Biochemist: How does a binder grip a surface where acidic side chains lie among hydrophobic ones and exposed backbone? The target is a probable glycine cleavage system H protein, and the binder is a nanobody.

Target sequence: MADNSEVRDDLRYTVNDEWAKAEGGNVRVGITDHAQEQLTDIVFVELPKAGTKVRQGEVIGQVESVKTVAAINAPVSGEIVQVNEELEDAPQKFNESPYGEGWLAVIKMDDPSEYDGLLDADGYRKKLSE

Starting nanobody: EVQLVESGGGLVQPGGSLRLSCAASGFTFSSYSMSWVRQAPGKGLEWIGVIGIFIRTKYNPSLKSLVTISRDNSKNTLYLQMNSLRAEDTATYYCARVRRFVPPSRHNTPEGLDYWGQGTTVTVSS

Structure prediction before any mutation:
Amino acid sequence: MADNSEVRDDLRYTVNDEWAKAEGGNVRVGITDHAQEQLTDIVFVELPKAGTKVRQGEVIGQVESVKTVAAINAPVSGEIVQVNEELEDAPQKFNESPYGEGWLAVIKMDDPSEYDGLLDADGYRKKLSE
Amino acid sequence: EVQLVESGGGLVQPGGSLRLSCAASGFTFSSYSMSWVRQAPGKGLEWIGVIGIFIRTKYNPSLKSLVTISRDNSKNTLYLQMNSLRAEDTATYYCARVRRFVPPSRHNTPEGLDYWGQGTTVTVSS
């Protein structure tokens, strides 16, 4: 019962602790409250480049915490059309606001069915309790 | 052991171009951000720029129009392309590996760079 991390009902999730939010034909991506809690203080992020084409599951970012290095994977295939440049100077936004200011990238989806296949909030909560 | 070996320096005329190379070994090159730094004779270190693992670049604003950093992960090689060279660009040029687990504000300082090459000298003279 130690994990009281937040799970938002309006998001989809991966098994690798990424969240995804459909915004029309686009998907906004970040790391979950659970992920930032497990990582502790994040001190650096390797951001992707806008215009990059990615496949579902491909590494699109990397965070460095005081404790470890972790990959951020694409939840869906597509083209990265926006990157959160503020994280370059303020990586702690992943910790402070994982579902708000702590977003990584926006992907223009190639295949919306990939989004529909992601975990919903109840599926992610079940994954966290296992 | 980590090794970084710069090459491609030499004498060049003002207005000329030069590409420097940095051969990396002893670590997984594709997993590290890499940096170029220079030191003019009698001057301190001047950071040139950095290239990330996802090919994003960031440059010293005063040098941005002169330089392009690239990398070829299949050859474990970092590059610095310099154009429109001036006498003030005469310096020893070093490649360096960006240290992990430190804030980005330290990445353009000597403390943020954990391994350095021996440098290659560029002389811009007519």
């Amino acid at each position: 019962m130690a994990d009281n991390s937040e799970v938002r009902d309006d998001l989809r999730y991966t098994v690798n602790d990424e969240w995804a939010k459909a915004e029309g034909g686009n998907v906004r991506v970040g790391i979950t409250d659970h992920a930032q809690e497990q990582l502790t203080d994040i001190v650096f992020v390797e951001l992707p480049k806008a215009g990059t084409k990615v496949r579902q599951g491909e590494v699109i970012g990397q965070v460095e915490s005081v404790k470890t290095v972790a990959a951020i994977n694409a939840p869906v295939s597509g083209e990265i059309v926006q990157v959160n440049e503020e994280l370059e100077d303020a990586p702690q936004k992943f910790n402070e606001s994982p579902y708000g200011e702590g977003w990584l990238a926006v992907i223009k989806m190639d295949d919306p069915s990939e989004y529909d296949g992601l975990l919903d909030a109840d599926g992610y909560r079940k994954k966290l309790s296992e | 052991e980590v090794q970084l070996v710069e090459s491609g320096g030499g004498l060049v005329q003002p207005g000329g171009s030069l590409r420097l190379s940095c051969a990396a070994s002893g670590f997984t090159f594709s997993s590290y951000s890499m940096s170029w730094v220079r030191q003019a004779p009698g001057k301190g270190l001047e950071w040139i720029g950095v290239i990330g693992i996802f090919i994003r670049t960031k440059y010293n604003p005063s040098l941005k129009s002169l330089v392009t950093i690239s990398r070829d992960n299949s050859k474990n090689t970092l590059y610095l392309q310099m154009n429109s060279l001036r006498a003030e660009d005469t310096a020893t040029y070093y490649c360096a590996r960006v240290r992990r687990f430190v804030p980005p504000s330290r990445h353009n300082t000597p403390e943020g760079l954990d391994y350095w090459g021996q440098g290659t000298t560029v002389t811009v003279s007519s």

Structural biologist: It has to cover the greasy groups while offering partners to polar groups that lose their water. At the start, the nanobody's CDR2 lies against target residues E46 to K49 and V59 to Q62, and reaches E85 and E88. CDR1 also meets E46, while CDR3 covers F44, E64, T68 and V69. Numbering runs sequentially along each chain, without an antibody scheme. None of these binders has been made or assayed, so all structures and binding effects are predictions.

Biochemist: Call the best design so far the template. What does trial 1, F54→Q in CDR2, do?

Structural biologist: Predicted affinity decreases. The binder's F54 rests against target E46, L47, P48, V59, I60 and G61. With glutamine, the complex has no reliable model, but a flexible amide probably suits this largely nonpolar patch less than a phenyl ring does. F54 stays.

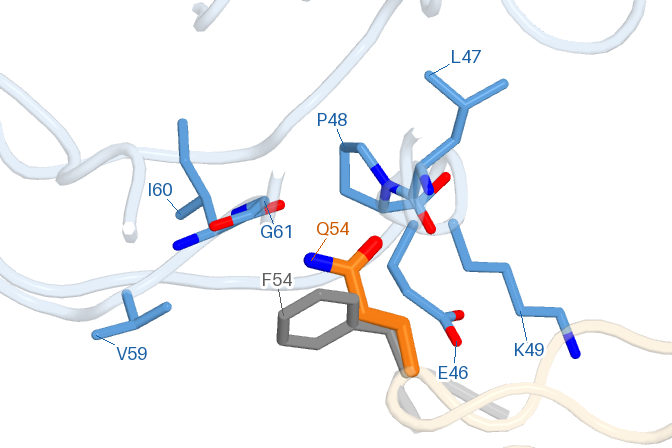
F54→Q overlaid on the template's pose, with the old side chain gray, the new one orange, and target E46 to K49 and V59 to G61 blue. Throughout, dashed lines are the polar contacts of just the one model drawn; the text goes by what most predictions agree on, which may be fewer bonds.

Biochemist: Trial 2 combines I55→G in CDR2 with H107→R in CDR3. What happens?

Structural biologist: The pair gives a predicted gain. Binder position 55 only grazes target K49, before and after. R107 keeps the histidine's packing against target F44 and adds a salt bridge to E64, although the binder's K58 loses its bridge to target E88. Arginine's reach and dependable positive charge plausibly help, but neither replacement is isolated. Both enter the template.

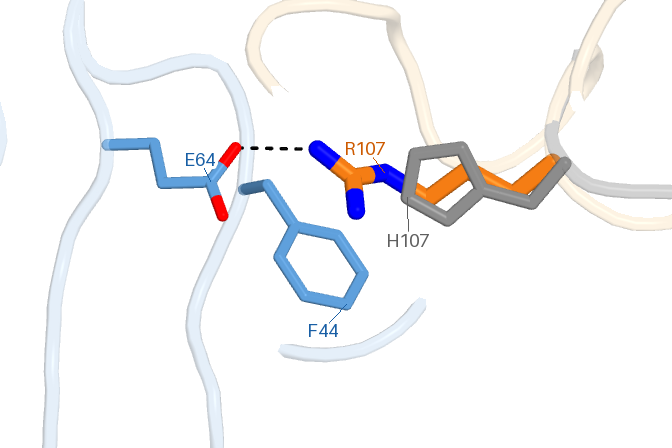
H107→R beside target F44 and E64.

Biochemist: And trial 3, I53→Y in CDR2?

Structural biologist: Computed binding goes down sharply. The binder's I53 hydrogen-bonds through its backbone to target E46 and packs against E46 and Q62. The variant cannot be placed with confidence; perhaps the larger ring keeps that backbone from approaching. The template keeps isoleucine.

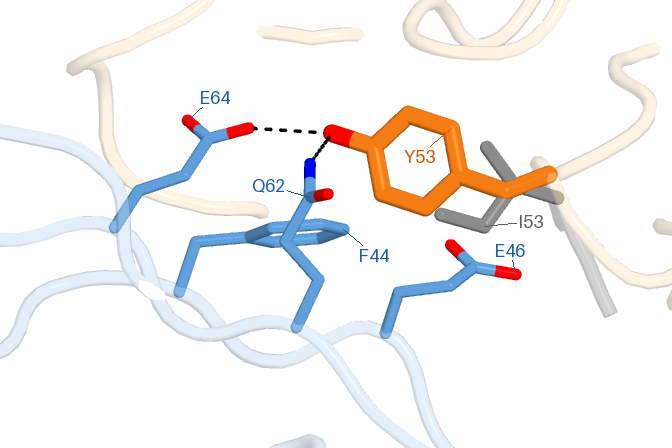
I53→Y with target F44, E46, Q62 and E64.

Biochemist: Trial 4 pairs G52→K in CDR2 with P103→I in CDR3. How does it fare?

Structural biologist: It brings a large predicted loss, and neither is kept. The binder's G52 just brushes target E46, as P103 does V43, so these contacts explain little, and the variant's position is uncertain. Glycine and proline both influence loop shape, which either replacement might disturb.

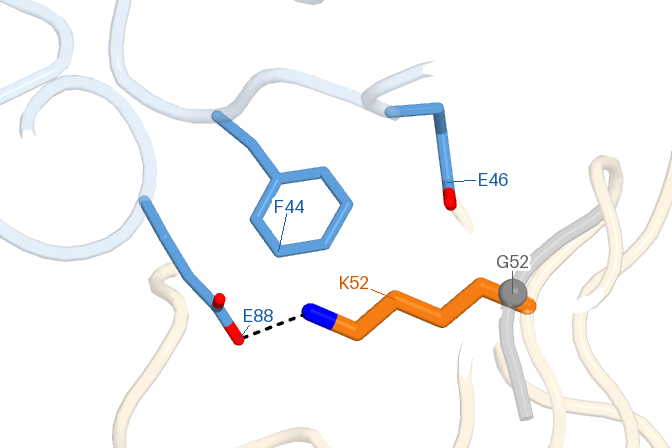
G52→K with target F44, E46 and E88.

Biochemist: What about R100→S in CDR3, trial 5?

Structural biologist: That is expected to hurt. The binder's R100 lies against target E64. No dependable arrangement emerges for serine, which presumably lacks both the length to pack there and the charge to complement an acidic neighborhood. Arginine remains.

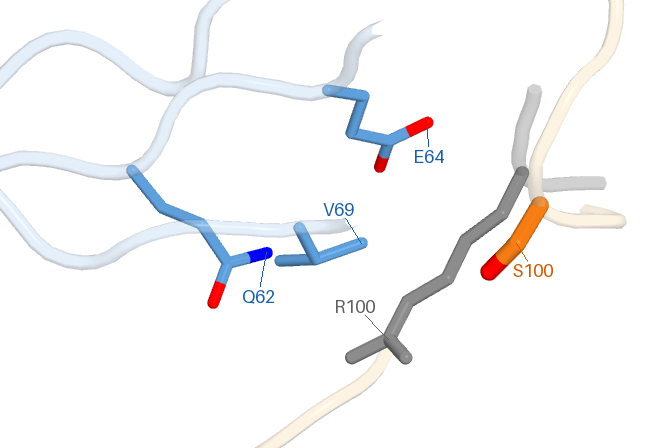
R100→S near target Q62, E64 and V69.

Biochemist: Trial 6 is I53→H. What does histidine do there?

Structural biologist: Predicted affinity falls steeply, so I53 is retained. Its backbone bond to target E46 and packing against E46 and Q62 have no trustworthy counterpart in the variant. Together with tyrosine, this suggests that flat, polar-edged rings fit poorly where a branched aliphatic chain sits.

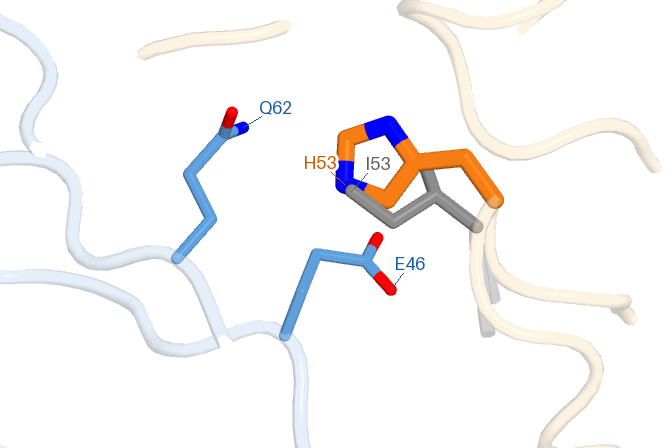
I53→H beside target E46 and Q62.

Biochemist: How does R107→W turn out in trial 7?

Structural biologist: The predicted loss is large. The binder's R107 both touches target F44 and pairs with E64. Tryptophan could in principle pack against phenylalanine, but it cannot form a salt bridge. That may be the cost, though its placement is unresolved. R107 stays.

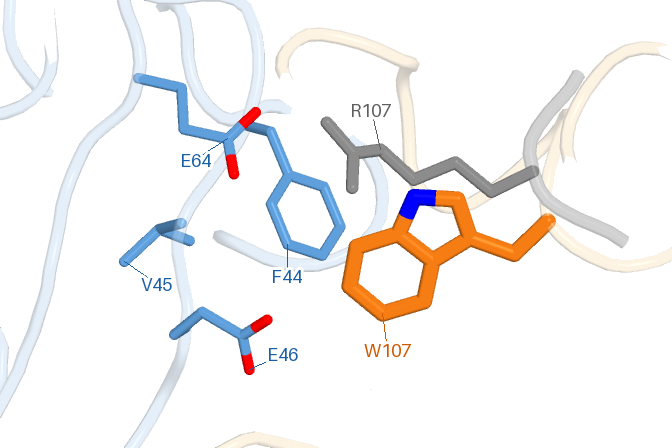
R107→W overlaid on the template's pose, with target F44, V45, E46 and E64.

Biochemist: Trial 8 makes S33→Y in CDR1 and P104→N in CDR3. What follows?

Structural biologist: Together they are expected to hurt badly, and both are dropped. In this template, S33 hydrogen-bonds to target E46 and P104 leans on target P91. The variant has no clear binding geometry. Tyrosine might crowd a short hydrogen bond, or asparagine might loosen CDR3, but their effects cannot be separated.

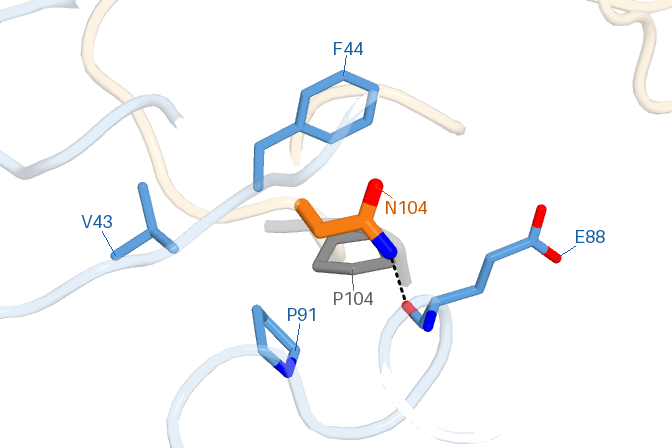
P104→N with target V43, F44, E88 and P91.

Biochemist: And trial 9, G52→S with F54→W, both in CDR2?

Structural biologist: Computed binding drops far below the template's, so neither carries forward. The binder's G52 skims target E46, while F54 fills the patch around P48 and I60. Both replacements add bulk and could crowd the loop, but the variant is too uncertainly positioned to tell.

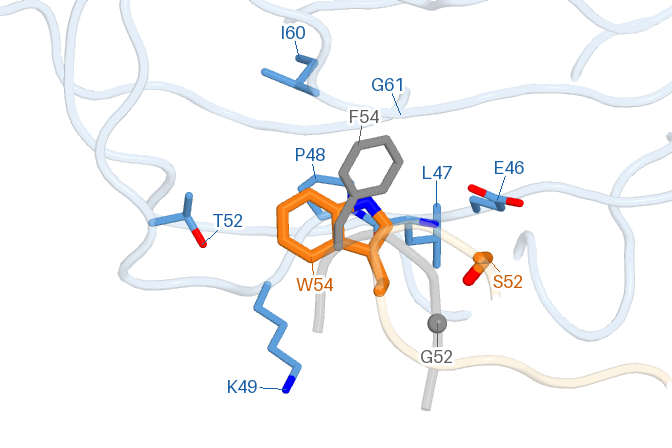
F54→W and G52→S with target E46 to K49, T52, I60 and G61.

Biochemist: Trial 10 is F101→H in CDR3. What is the effect?

Structural biologist: Predicted affinity increases, and H101 joins the template. Both residues make a backbone hydrogen bond to target E64 and touch T68. Histidine gives up packing against E64 and V69 and adds a hydrogen bond to the backbone of target S65, while the binder's R100 now reaches V69. A big hydrophobic ring seems unnecessary here, and a smaller residue may leave its neighbor more room.

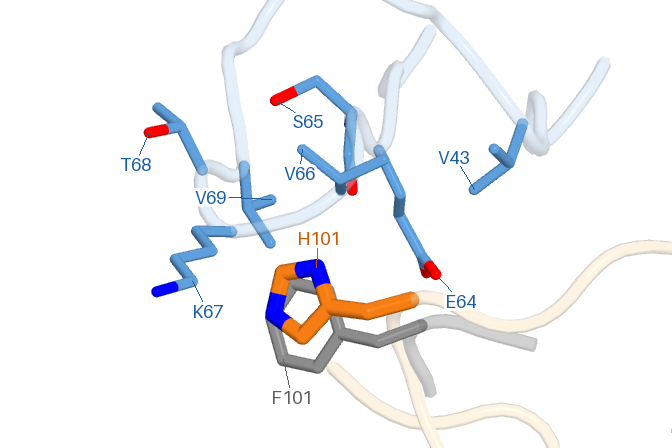
F101→H with target V43 and E64 to V69.

Biochemist: What does F54→V give in trial 11?

Structural biologist: A predicted loss. Valine still touches target P48 and I60, but misses E46, L47, V59 and G61, which phenylalanine covers. Being hydrophobic is apparently insufficient without the reach to span the patch, so F54 remains.

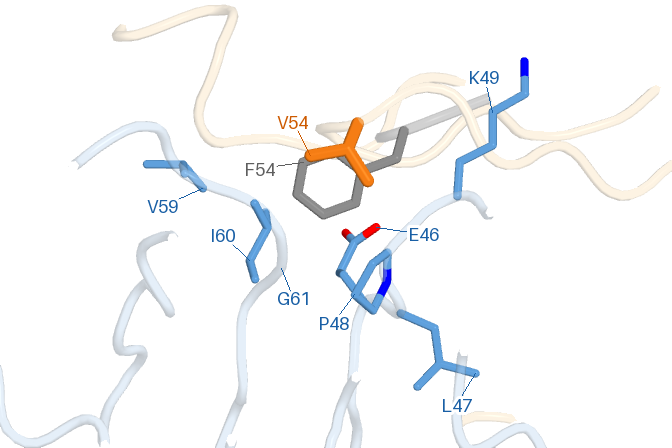
F54→V against target E46 to K49 and V59 to G61.

Biochemist: Trial 12 combines G52→A and R56→K in CDR2. How do they do?

Structural biologist: Predicted affinity decreases greatly, leaving the template unchanged. The binder's G52 hardly meets target E46, but R56 lies along target L47 and K49, hydrogen-bonds to the P48 backbone and forms salt bridges with E85 and E88. The variant has no convincing fit. Lysine keeps the charge but lacks arginine's broad fan of hydrogen-bond donors, which may matter; so may alanine's added methyl.

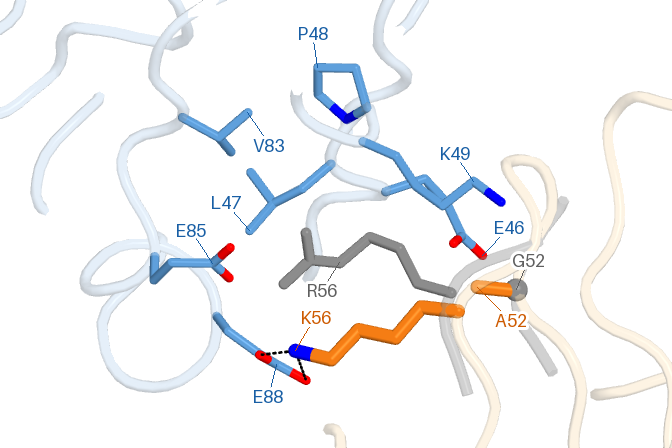
R56→K and G52→A with target E46 to K49, V83, E85 and E88.

Biochemist: Trial 13 puts I53→Y into the template that now carries H101. What happens?

Structural biologist: Again, computed binding goes down sharply. Isoleucine's contacts with target E46 and Q62 give way to an uncertain placement. The change in CDR3 does not appear to make room for tyrosine in CDR2, and I53 stays.

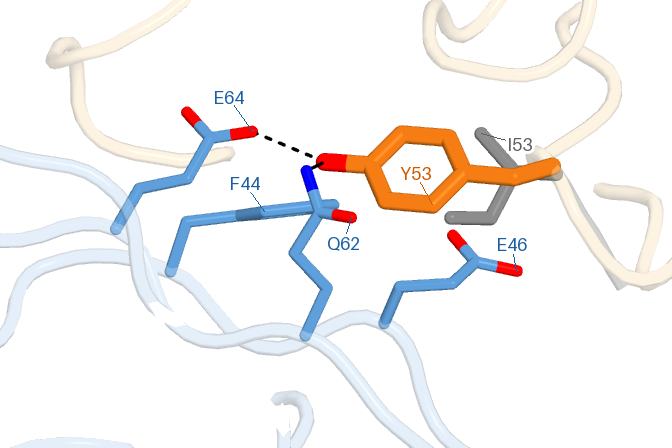
I53→Y beside target F44, E46, Q62 and E64.

Biochemist: And G55→N in CDR2, trial 14?

Structural biologist: It is expected to help, and N55 is carried forward. Like glycine, asparagine makes only glancing contact with target K49, so the contacts do not explain the gain.

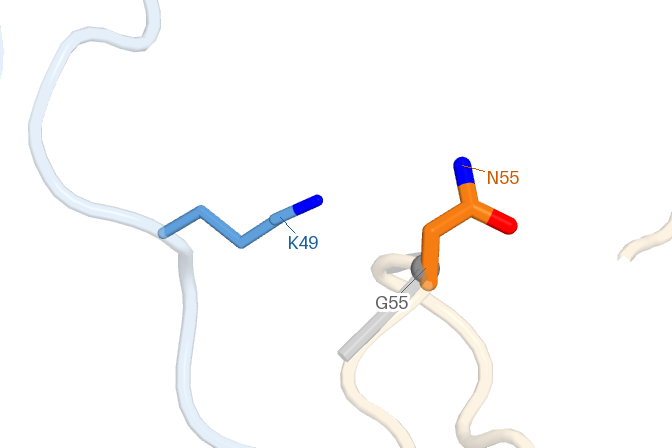
G55→N next to target K49.

Biochemist: Trial 15 is F54→H. How does that compare?

Structural biologist: There is a large predicted loss, and F54 is kept. Phenylalanine's seat around target L47, P48 and I60 has no reliable equivalent in the variant. Histidine is aromatic but smaller and more polar, probably a poor match for that surface.

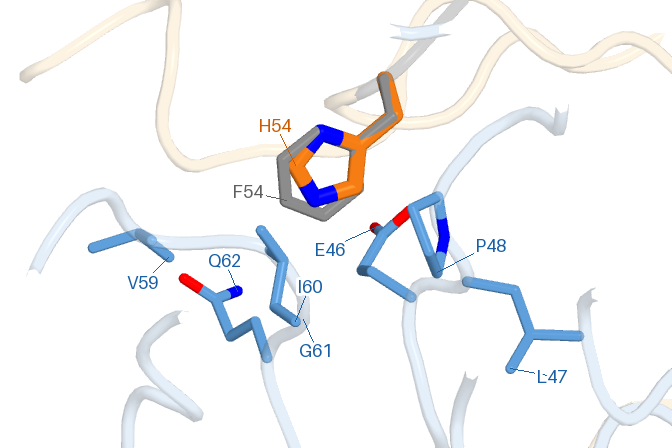
F54→H overlaid on the template's pose, with target E46 to P48 and V59 to Q62.

Biochemist: What comes of H101→G in CDR3, trial 16?

Structural biologist: Computed binding goes up, and the template takes G101. Histidine's bond to the target S65 backbone and its packing against T68 disappear, while the backbone bond to E64 persists. Elsewhere, the binder's N55 gains a backbone hydrogen bond to target K49, and R56 gains a bond to the target L47 backbone but loses its E88 salt bridge. Across phenylalanine, histidine and glycine, the main chain seems to matter most here, and less bulk may let the loops settle.

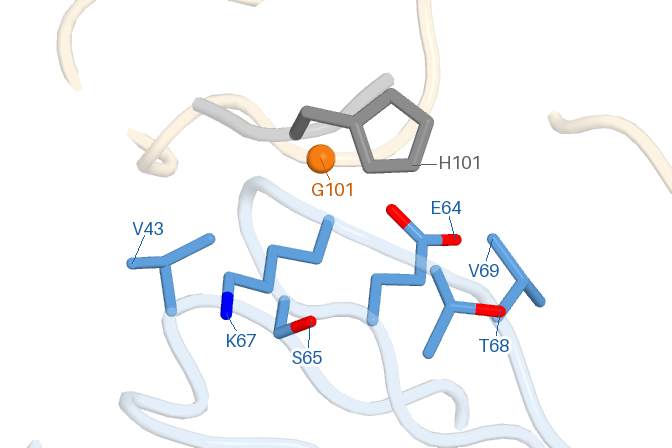
H101→G with target V43, E64, S65 and K67 to V69.

Biochemist: Trial 17 makes F54→W on its own. What is the result?

Structural biologist: Predicted affinity decreases markedly, so phenylalanine stays. Tryptophan touches the same target residues, E46 to P48 and V59 to G61, but the binder's N55 loses its backbone bond to target K49. The larger ring may nudge the loop aside, although the contacts only partly explain so large a drop.

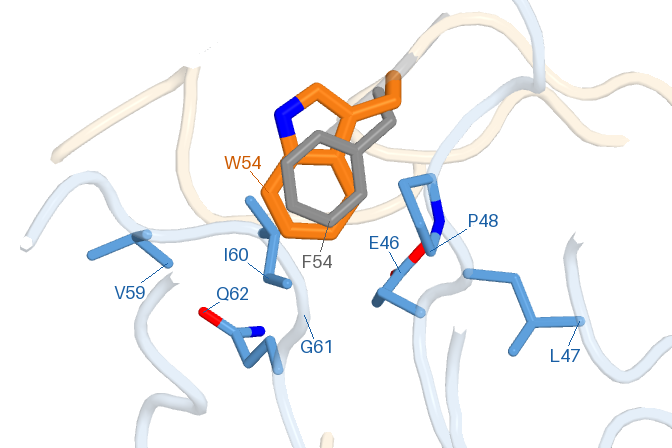
F54→W against target E46 to P48 and V59 to Q62.

Biochemist: Which design comes out best overall?

Structural biologist: The one from trial 16, which differs from the start by I55→N, F101→G and H107→R. Its predicted binding is far better than the start's, and its interface is modelled with confidence.

Final nanobody: EVQLVESGGGLVQPGGSLRLSCAASGFTFSSYSMSWVRQAPGKGLEWIGVIGIFNRTKYNPSLKSLVTISRDNSKNTLYLQMNSLRAEDTATYYCARVRRGVPPSRRNTPEGLDYWGQGTTVTVSS

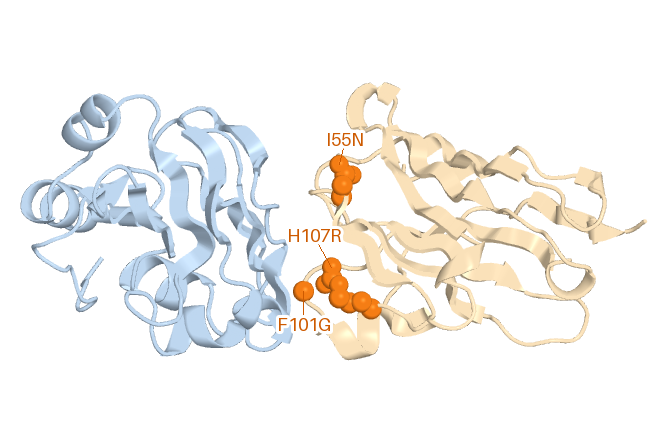
The whole final complex, with the target pale blue, the binder pale orange and side chains that differ from the start as orange spheres.

Biochemist: So what does this target want from a binder?

Structural biologist: The predictions favor a closely sized hydrophobic center in CDR2, with branched I53 against target E46 and Q62, and F54 across the patch around P48 and I60. Around it they favor long, positive side chains facing the target's acids. In the final model, binder R56 pairs with E85, K58 with E88, and R107 with E64, while R100 lies against E64 and V69. The binder's P104 and R107 cover target F44.

Hydrogen bonds complete the fit, from binder S33 to target E46, and through the backbone from S31 to Q62, I53 to E46, N55 to K49 and G101 to E64. Asparagine is preferred to glycine at binder position 55, and glycine to either ring at 101.

The predictions disfavor tyrosine or histidine at binder position 53, smaller, more polar or bulkier substitutes for F54, serine at 100 and tryptophan at 107. Keeping S33, G52, R56, P103 and P104 also looks prudent, with less certainty, because their replacements appear only in pairs.